Designing a nanobody against a DUF3247 family protein

A histidine, able both to hydrogen-bond and to offer a flat ring, sits in a loop between strands of our target, a DUF3247 family protein from Gammaproteobacteria. The binder is a nanobody that meets this loop and its surroundings. Every structure and outcome below is a prediction, with no measured affinity behind it.

Target sequence: MSRIAPRIHTDPAQIARLEALLPQLDGETQVELILHDGRRLLGTVAVRPTVQQYRNVAGDEGSNGQLRVDDYDTPVQQHHVWLDEIASIRRLPPRV

Starting nanobody: QVQLQESGGGLVQAGGSLRLTCALSERISNILLAGWFRQPPGKEREFVASLLVIDDETHYTDSVKGRFTISRDNAENTLYLQMNSLKTEDTAVYYCAAILKPRSPYERSKQYWGQGTQVTVSS

The predicted pose of the binder on its target:
Amino acid sequence: MSRIAPRIHTDPAQIARLEALLPQLDGETQVELILHDGRRLLGTVAVRPTVQQYRNVAGDEGSNGQLRVDDYDTPVQQHHVWLDEIASIRRLPPRV
Amino acid sequence: QVQLQESGGGLVQAGGSLRLTCALSERISNILLAGWFRQPPGKEREFVASLLVIDDETHYTDSVKGRFTISRDNAENTLYLQMNSLKTEDTAVYYCAAILKPRSPYERSKQYWGQGTQVTVSS
């Protein structure tokens, strides 16, 4: 079964970095994501992501994962993010 | 208010090198993500490079990989972009940017921009 990703990772240290993100991304968690390209996303994690095997367009195999976040201000708007795009995750405190 | 001041732009022949400098009014340790963007003539601003301050992890847009290097100097409170093997398509206004740690857990992180420095690469 071939899942396609724009990027895949085979280096054990990089795979470990991807896996280390997962405990911060349980479903229903409200987060601010900072992406490596400077985008800032606020929202609610839809489903806890997993690190899985993908192929890139060249056919190389490796690891990545998909994350879906419902936008904080406009929840019907969904953001789809690859785990390797995430530079920083911050959990938002509950509203008081 | 955070201020960012770029310098080091100018005119250079293709194949040449330039080093851009961004002086920061905020200590680098207060920055989450530092970066460089560029706006080519007639085009939208685009991402060039970023540096995650906590561990110095860097990312680059594909067209500059192997040619550009982002770095920082904590003692000088400065961000750099070393640009080697310059091409005419690298011609743009270059901006440094920083996303700061939020001051409160209830606030969004904030992004600050410099005024830009012109880089022109002639053939």

Numbering is sequential along each chain, not by an antibody scheme. Replaced residues always belong to the binder, and the residues they touch to the target. Each design is built on and compared with the current lead, initially the starting nanobody.

1. Problem: In CDR2, Leu52 touches target Ala87 and Glu57 forms a salt bridge with Arg17; CDR3's Ile99 lies against Ile34, Gly38 and Arg40. Does binding survive Leu52Ile/Glu57Thr/Ile99Phe intact? Solution: No, it is predicted to weaken. Ile52 adds target His36 and Phe99 keeps the old partners, but Thr57 only grazes Arg17. The replacements come together, so none can be blamed individually.

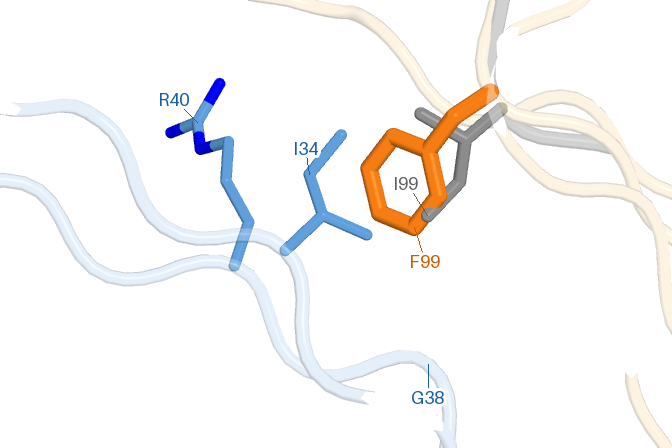
Ile99Phe beside target Ile34, Gly38 and Arg40, with the old side chain gray, the new one orange and target residues blue. These views use one predicted model apiece and draw its polar contacts as dashes; the discussion ignores those that don't recur across predictions.

2. Problem: CDR3's Ser109 hydrogen-bonds through its backbone to target Glu32 and Arg40, and through its side chain to Glu32. Will Ser109Tyr let the binder engage more strongly? Solution: No, far less strongly in the model. The binder docks differently, with Tyr109 against target Leu42 and Tyr72. The ring probably cannot reproduce serine's close polar fit.

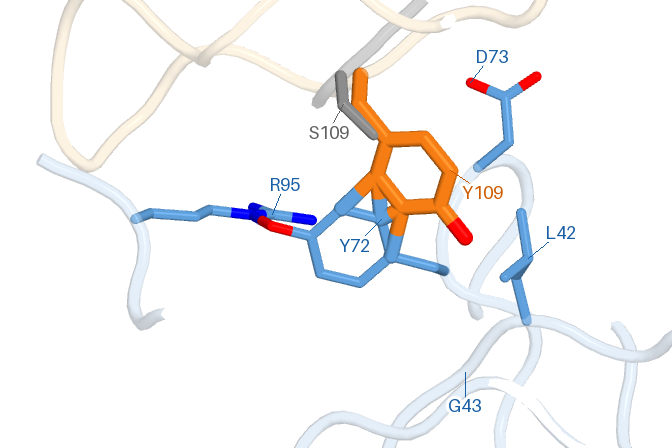
Ser109Tyr near target Leu42 and Tyr72, with the old binder laid onto the new pose.

3. Problem: CDR1's Leu33 rests on target Ile34, while Ser109 bonds to Glu32 and Arg40. Is Leu33Ile/Ser109Lys worth making? Solution: Probably not; predicted binding falls steeply. No reliable docking emerges, so contacts cannot explain the loss. Lysine might suit Glu32's charge, but it also brings a long, positive side chain near Arg40.

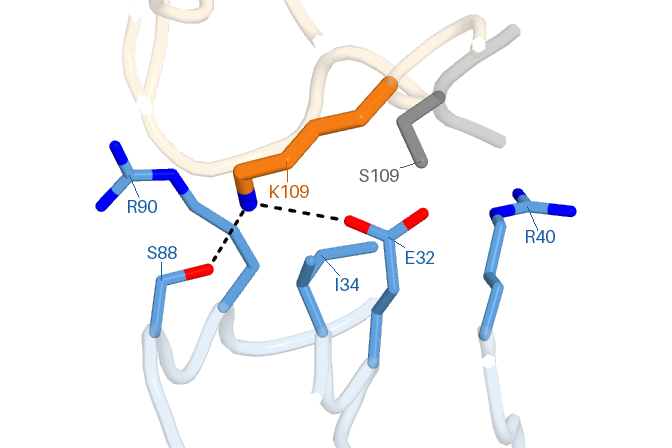
Ser109Lys with target Glu32, Arg40 and Arg90.

4. Problem: Leu33 touches target Ile34, Glu57 pairs with Arg17, and CDR3's Ser104 brushes Arg90. What happens to binding with Leu33Glu/Glu57Tyr/Ser104Gly? Solution: It probably deteriorates badly, and the binder's placement becomes uncertain. A charge against hydrophobic Ile34 is one plausible cost, though the other replacements may contribute.

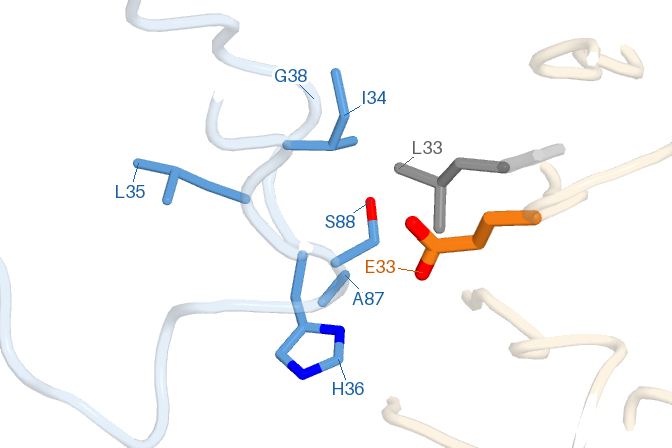
Leu33Glu with target Ile34, Leu35 and His36.

5. Problem: Leu33's only partner is target Ile34. Would swapping the current lead for Leu33Trp improve our hit? Solution: Yes, a predicted improvement, and this becomes the lead. Trp33 covers target Ile34, Asp37 and Gly38 and hydrogen-bonds to the backbone of Leu35 and His36. Binder Leu32 also reaches Ile34, although binder His59 loses its hydrogen bond to His36. The indole likely suits this spot by combining a broad nonpolar face with an NH donor.

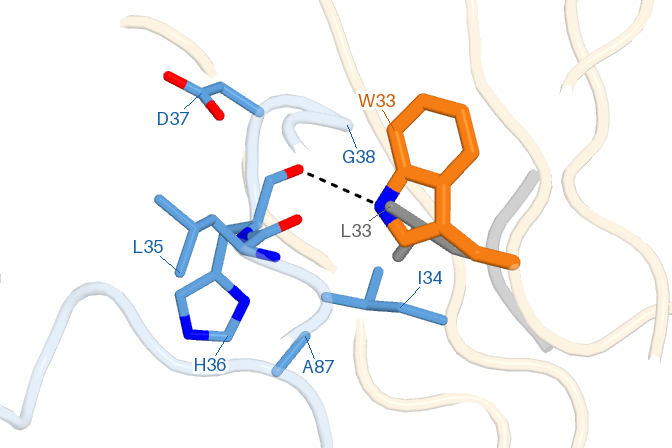
Leu33Trp with target Ile34, Leu35, His36, Asp37 and Gly38.

6. Problem: Trp33 now spans the target from Ile34 to Gly38. Does binding survive Trp33Glu intact? Solution: No, it is predicted to weaken drastically, with no trustworthy arrangement of the complex. Glutamate lacks the ring and its donor, and its charge may be unwelcome near target Asp37.

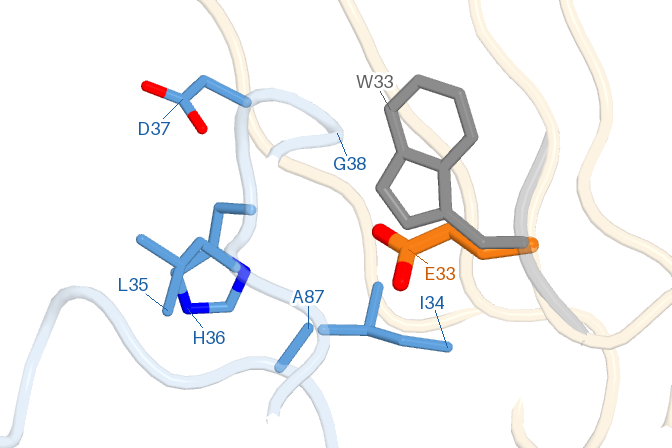
Trp33Glu laid onto the earlier design's pose, with target Ile34, His36 and Asp37.

7. Problem: CDR1's Ile28 has no lasting contact, and Glu57 holds its salt bridge to target Arg17. Will Ile28Phe/Glu57Met let the binder engage more strongly? Solution: Yes, more strongly by prediction, and both replacements carry forward. Met57 lies against target Arg17, His36 and Ala87, while Phe28 stays off the interface. Flexible nonpolar contact may make up for the salt bridge, though an indirect effect of Phe28 remains possible.

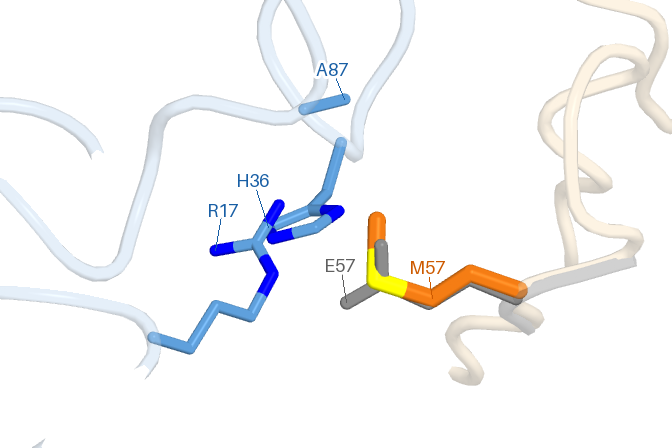
Glu57Met with target Arg17, His36 and Ala87.

8. Problem: Ser109 bonds to both acidic Glu32 and basic Arg40 of the target. Is Ser109Asp worth making? Solution: Probably not; a large drop in binding is expected. Asp109 forms a salt bridge with Arg40 but gives up serine's hydrogen bonds, and binder Pro105 loses its backbone bond to target Arg90. Repulsion from Glu32 may be displacing CDR3.

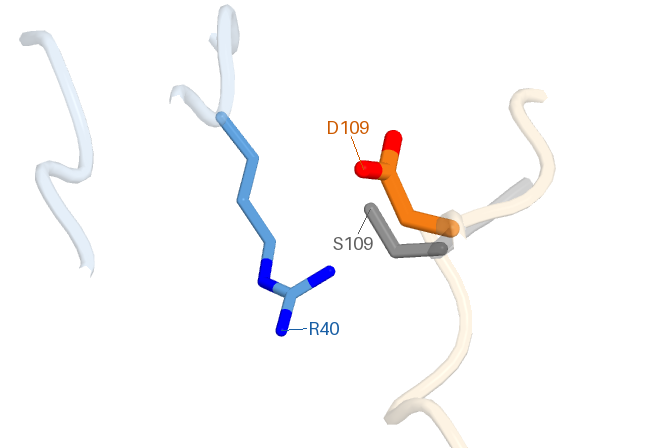
Ser109Asp and target Arg40, with the old binder laid onto the new pose.

9. Problem: In CDR3, Glu107 bonds through its backbone to target Arg90, Lys110 skims Arg40, and Gln111 skims Gly38 and Arg40. What happens to binding with Glu107Leu/Lys110Pro/Gln111Met? Solution: It probably improves, and all three enter the lead. Leu107 keeps the backbone bond, Pro110 stays peripheral, and Met111 settles against Arg40. Binder Arg108 shifts to Arg40 too, leaving target Leu42 and a salt bridge with Asp73. Covering Arg40's aliphatic stem or stiffening the loop with proline could each help.

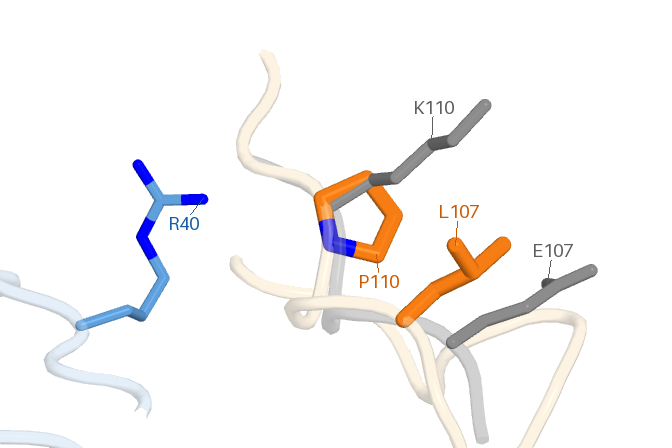
Glu107Leu and Lys110Pro with target Arg40.

10. Problem: CDR3's Tyr106 touches target Pro93 and hydrogen-bonds to Pro94's backbone, Leu107 bonds to Arg90, and Ser109 to Glu32 and Arg40. Would swapping the lead for Tyr106Asn/Leu107Phe/Ser109Leu improve our hit? Solution: No, a major predicted setback. Asn106 takes over the backbone bond to Arg90, and Phe107 meets target Leu42 and Leu92. Leu109 keeps its backbone bonds but has no hydroxyl for Glu32. Losing that bond and the proline contacts may both matter.

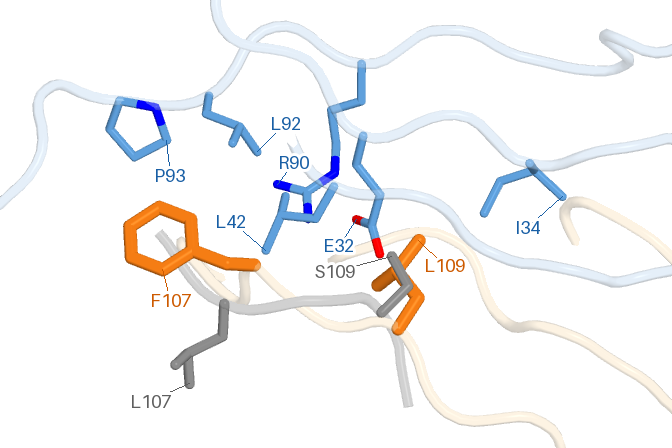
Ser109Leu and Leu107Phe with target Glu32, Leu42, Arg90 and Leu92.

11. Problem: CDR2's Ser50 hydrogen-bonds to target His36's backbone, Pro105 bonds to Arg90 and touches Pro93, and Tyr106 meets Pro93 and Pro94. Does binding survive Ser50Asp/Pro105Lys/Tyr106Asn intact? Solution: No, modelled binding weakens severely, and the docking is too uncertain to read. Removing the rings beside Pro93 could be costly, as could an acid near target Asp37.

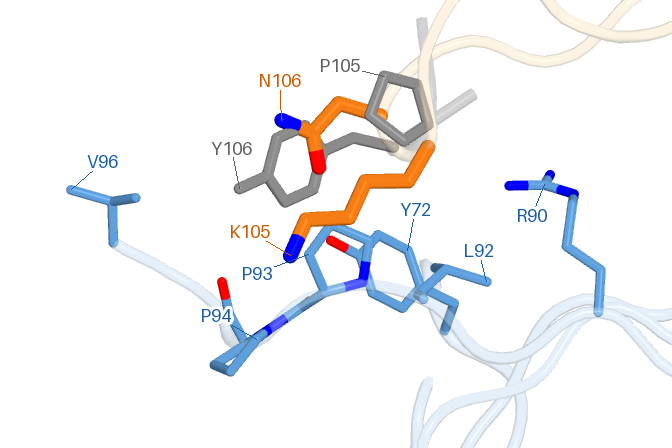
Tyr106Asn and Pro105Lys laid onto the earlier design's pose, with target Arg90, Pro93 and Pro94.

12. Problem: Ser109 uses both backbone and hydroxyl to hold target Glu32, and also bonds to Arg40. Will Ser109His let the binder engage more strongly? Solution: No, much less strongly by prediction. His109 retains only the backbone bond to Arg40, and binder Tyr106 lets go of target Pro94. Polarity alone seems insufficient without serine's geometry.

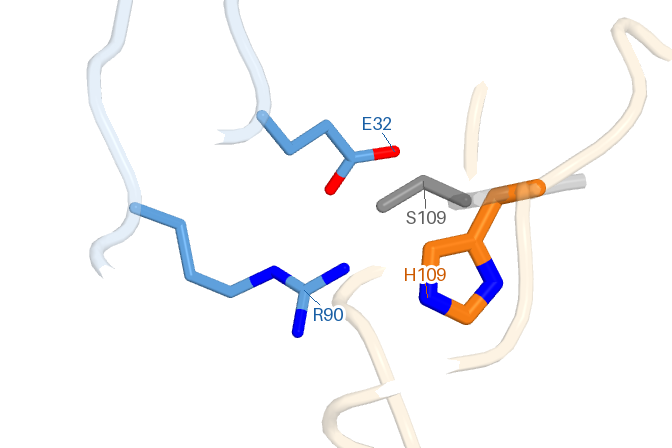
Ser109His with target Glu32 and Arg90.

13. Problem: CDR1's Leu32 leans on target Ile34. Is Leu32Ile worth making? Solution: Not for binding; no real change is expected, so leucine stays. Ile32 makes the same contact, suggesting that either branched hydrophobic shape serves.

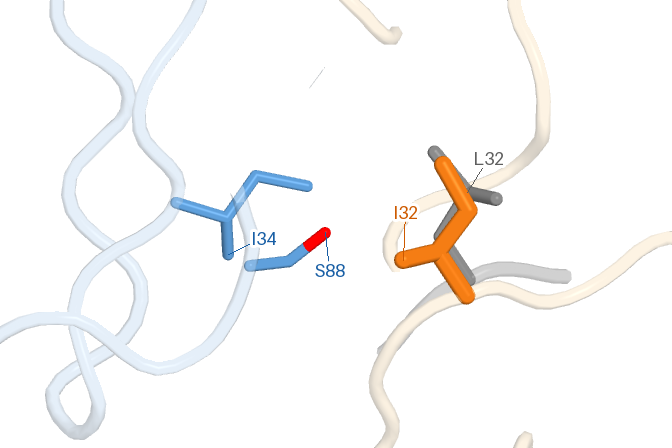
Leu32Ile with target Ile34 and Ser88.

14. Problem: Met57 touches target Arg17 and His36, and Met111 touches Arg40. What happens to binding with Met57Ser/Met111Leu? Solution: It probably stays level, and the lead keeps its methionines. Leu111 still covers Arg40, while Ser57 makes no persistent contact. Unless the replacements offset each other, Met57's contacts matter less than design 7 might suggest.

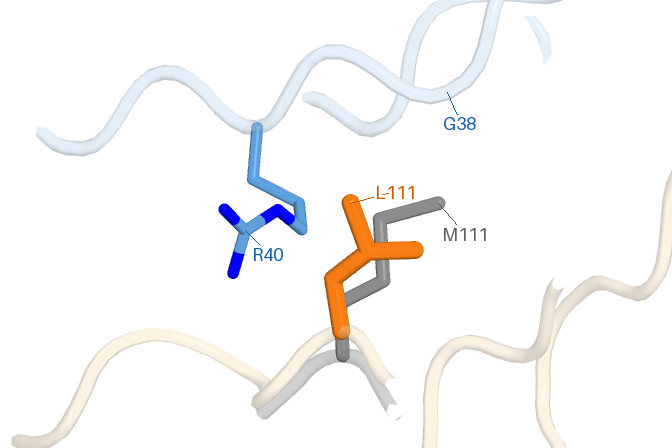
Met111Leu with target Gly38 and Arg40.

15. Problem: Ser50 hydrogen-bonds to the backbone of target His36. Would swapping the lead for Ser50Gln improve our hit? Solution: No, a large setback is predicted. Gln50 presses against His36 without making the bond. Its longer side chain may crowd this target loop.

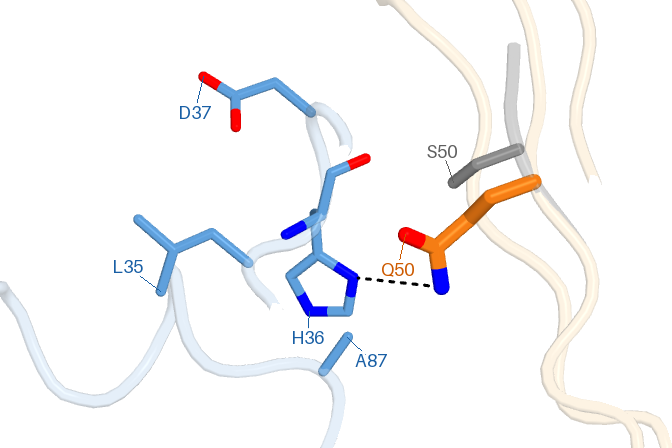
Ser50Gln with target Leu35, His36 and Asp37.

16. Problem: Ser50 remains bonded to target His36's backbone in the lead. Does binding survive Ser50Asn intact? Solution: Yes, essentially intact in the prediction, though without a gain the lead keeps serine. Asn50 only brushes His36, and binder Met57 loses touch with it. The hydrogen bond thus looks dispensable, pointing to length as glutamine's likelier problem.

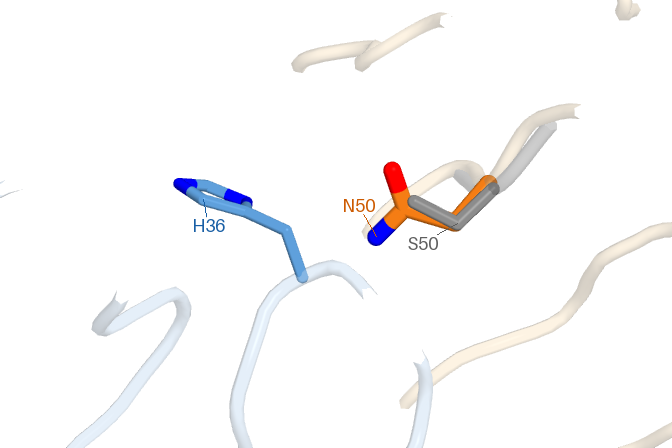
Ser50Asn with target His36.

17. Problem: Arg108 lies along target Arg40, which Pro110 just reaches. Will Arg108Tyr/Pro110Gln let the binder engage more strongly? Solution: No, far less strongly in the model. Tyr108 meets target Arg40 and Leu42, and Gln110 stays peripheral, but binder Met111 leaves Arg40 and Tyr106 loses its bond to target Pro94. Losses on either side hint at an altered CDR3 shape, which either replacement could cause.

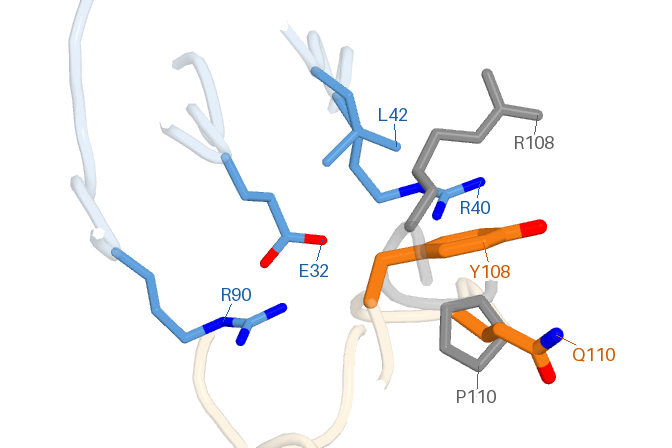
Arg108Tyr and Pro110Gln with target Arg40 and Leu42.

18. Problem: Ile99 touches target Ile34, Gly38 and Arg40, Leu107 bonds to Arg90, and Ser109 to Glu32 and Arg40. Is Ile99Val/Leu107Ile/Ser109Met worth making? Solution: Probably not; binding is predicted to fall. Ile107 and Met109 preserve the backbone bonds, and Met109 lies against Glu32, Ile34 and Arg40. However, the shorter Val99 reaches only Arg40, and the hydroxyl bond to Glu32 is gone; either loss could be responsible.

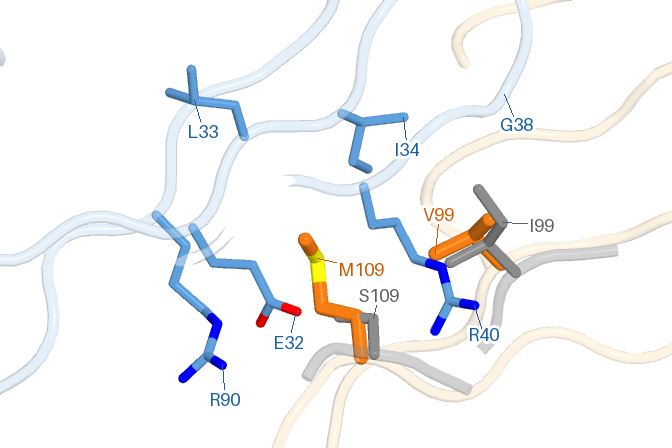
Ser109Met and Ile99Val with target Glu32, Ile34, Gly38 and Arg40.

19. Problem: Ser50 bonds to target His36's backbone, CDR2's His59 rests against His36, and Ser104 grazes Arg90. What happens to binding with Ser50Thr/His59Arg/Ser104Ile? Solution: It probably deteriorates sharply. Thr50 keeps the bond and Arg59 the contact, while Ile104 drifts off the target and binder framework residue Phe47 loses His36. These modest changes do not explain so large a drop.

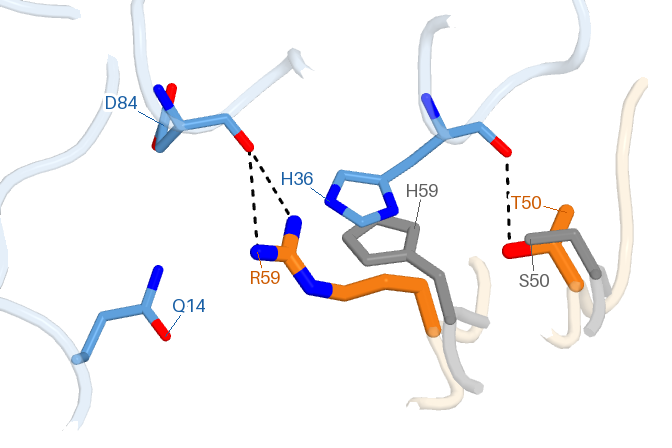
His59Arg and Ser50Thr with target Gln14, His36 and Asp84.

The best overall is design 9, which carries Ile28Phe/Leu33Trp/Glu57Met/Glu107Leu/Lys110Pro/Gln111Met. It is predicted to bind far better than the starting nanobody, and its interface is modelled with confidence.

Final nanobody: QVQLQESGGGLVQAGGSLRLTCALSERFSNILWAGWFRQPPGKEREFVASLLVIDDMTHYTDSVKGRFTISRDNAENTLYLQMNSLKTEDTAVYYCAAILKPRSPYLRSPMYWGQGTQVTVSS

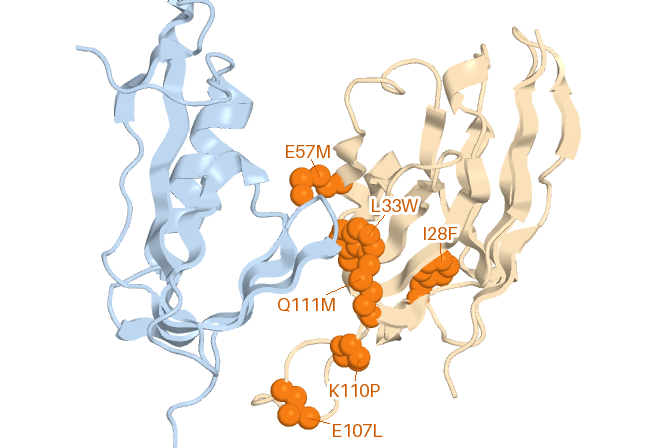
The whole final complex, with the target pale blue, the binder pale orange and side chains that differ from the start as orange spheres.

What does this target want from a binder? Over target Ile34 to Gly38, the predictions favor tryptophan at binder position 33, the only gain traced to a single replacement. It is supported by Ile99 and by leucine or isoleucine at 32. Around target His36, they favor serine or asparagine at binder position 50, alongside Phe47 and His59, while position 57 appears more forgiving.

In CDR3, they favor Ser109, whose backbone holds target Glu32 and Arg40 while its hydroxyl also reaches Glu32; every design replacing it fares worse. The best design also keeps backbone bonds from binder positions 105 and 107 to target Arg90, the Pro105 and Tyr106 rings against target Pro93, and Arg108 and Pro110 shaping the stretch beside target Arg40. Methionine or leucine at binder position 111 can cover that arginine.

The predictions argue against glutamate at 33, glutamine at 50, and aromatic or acidic residues at 109. They also discourage chasing a salt bridge at the cost of CDR3's backbone hydrogen bonds.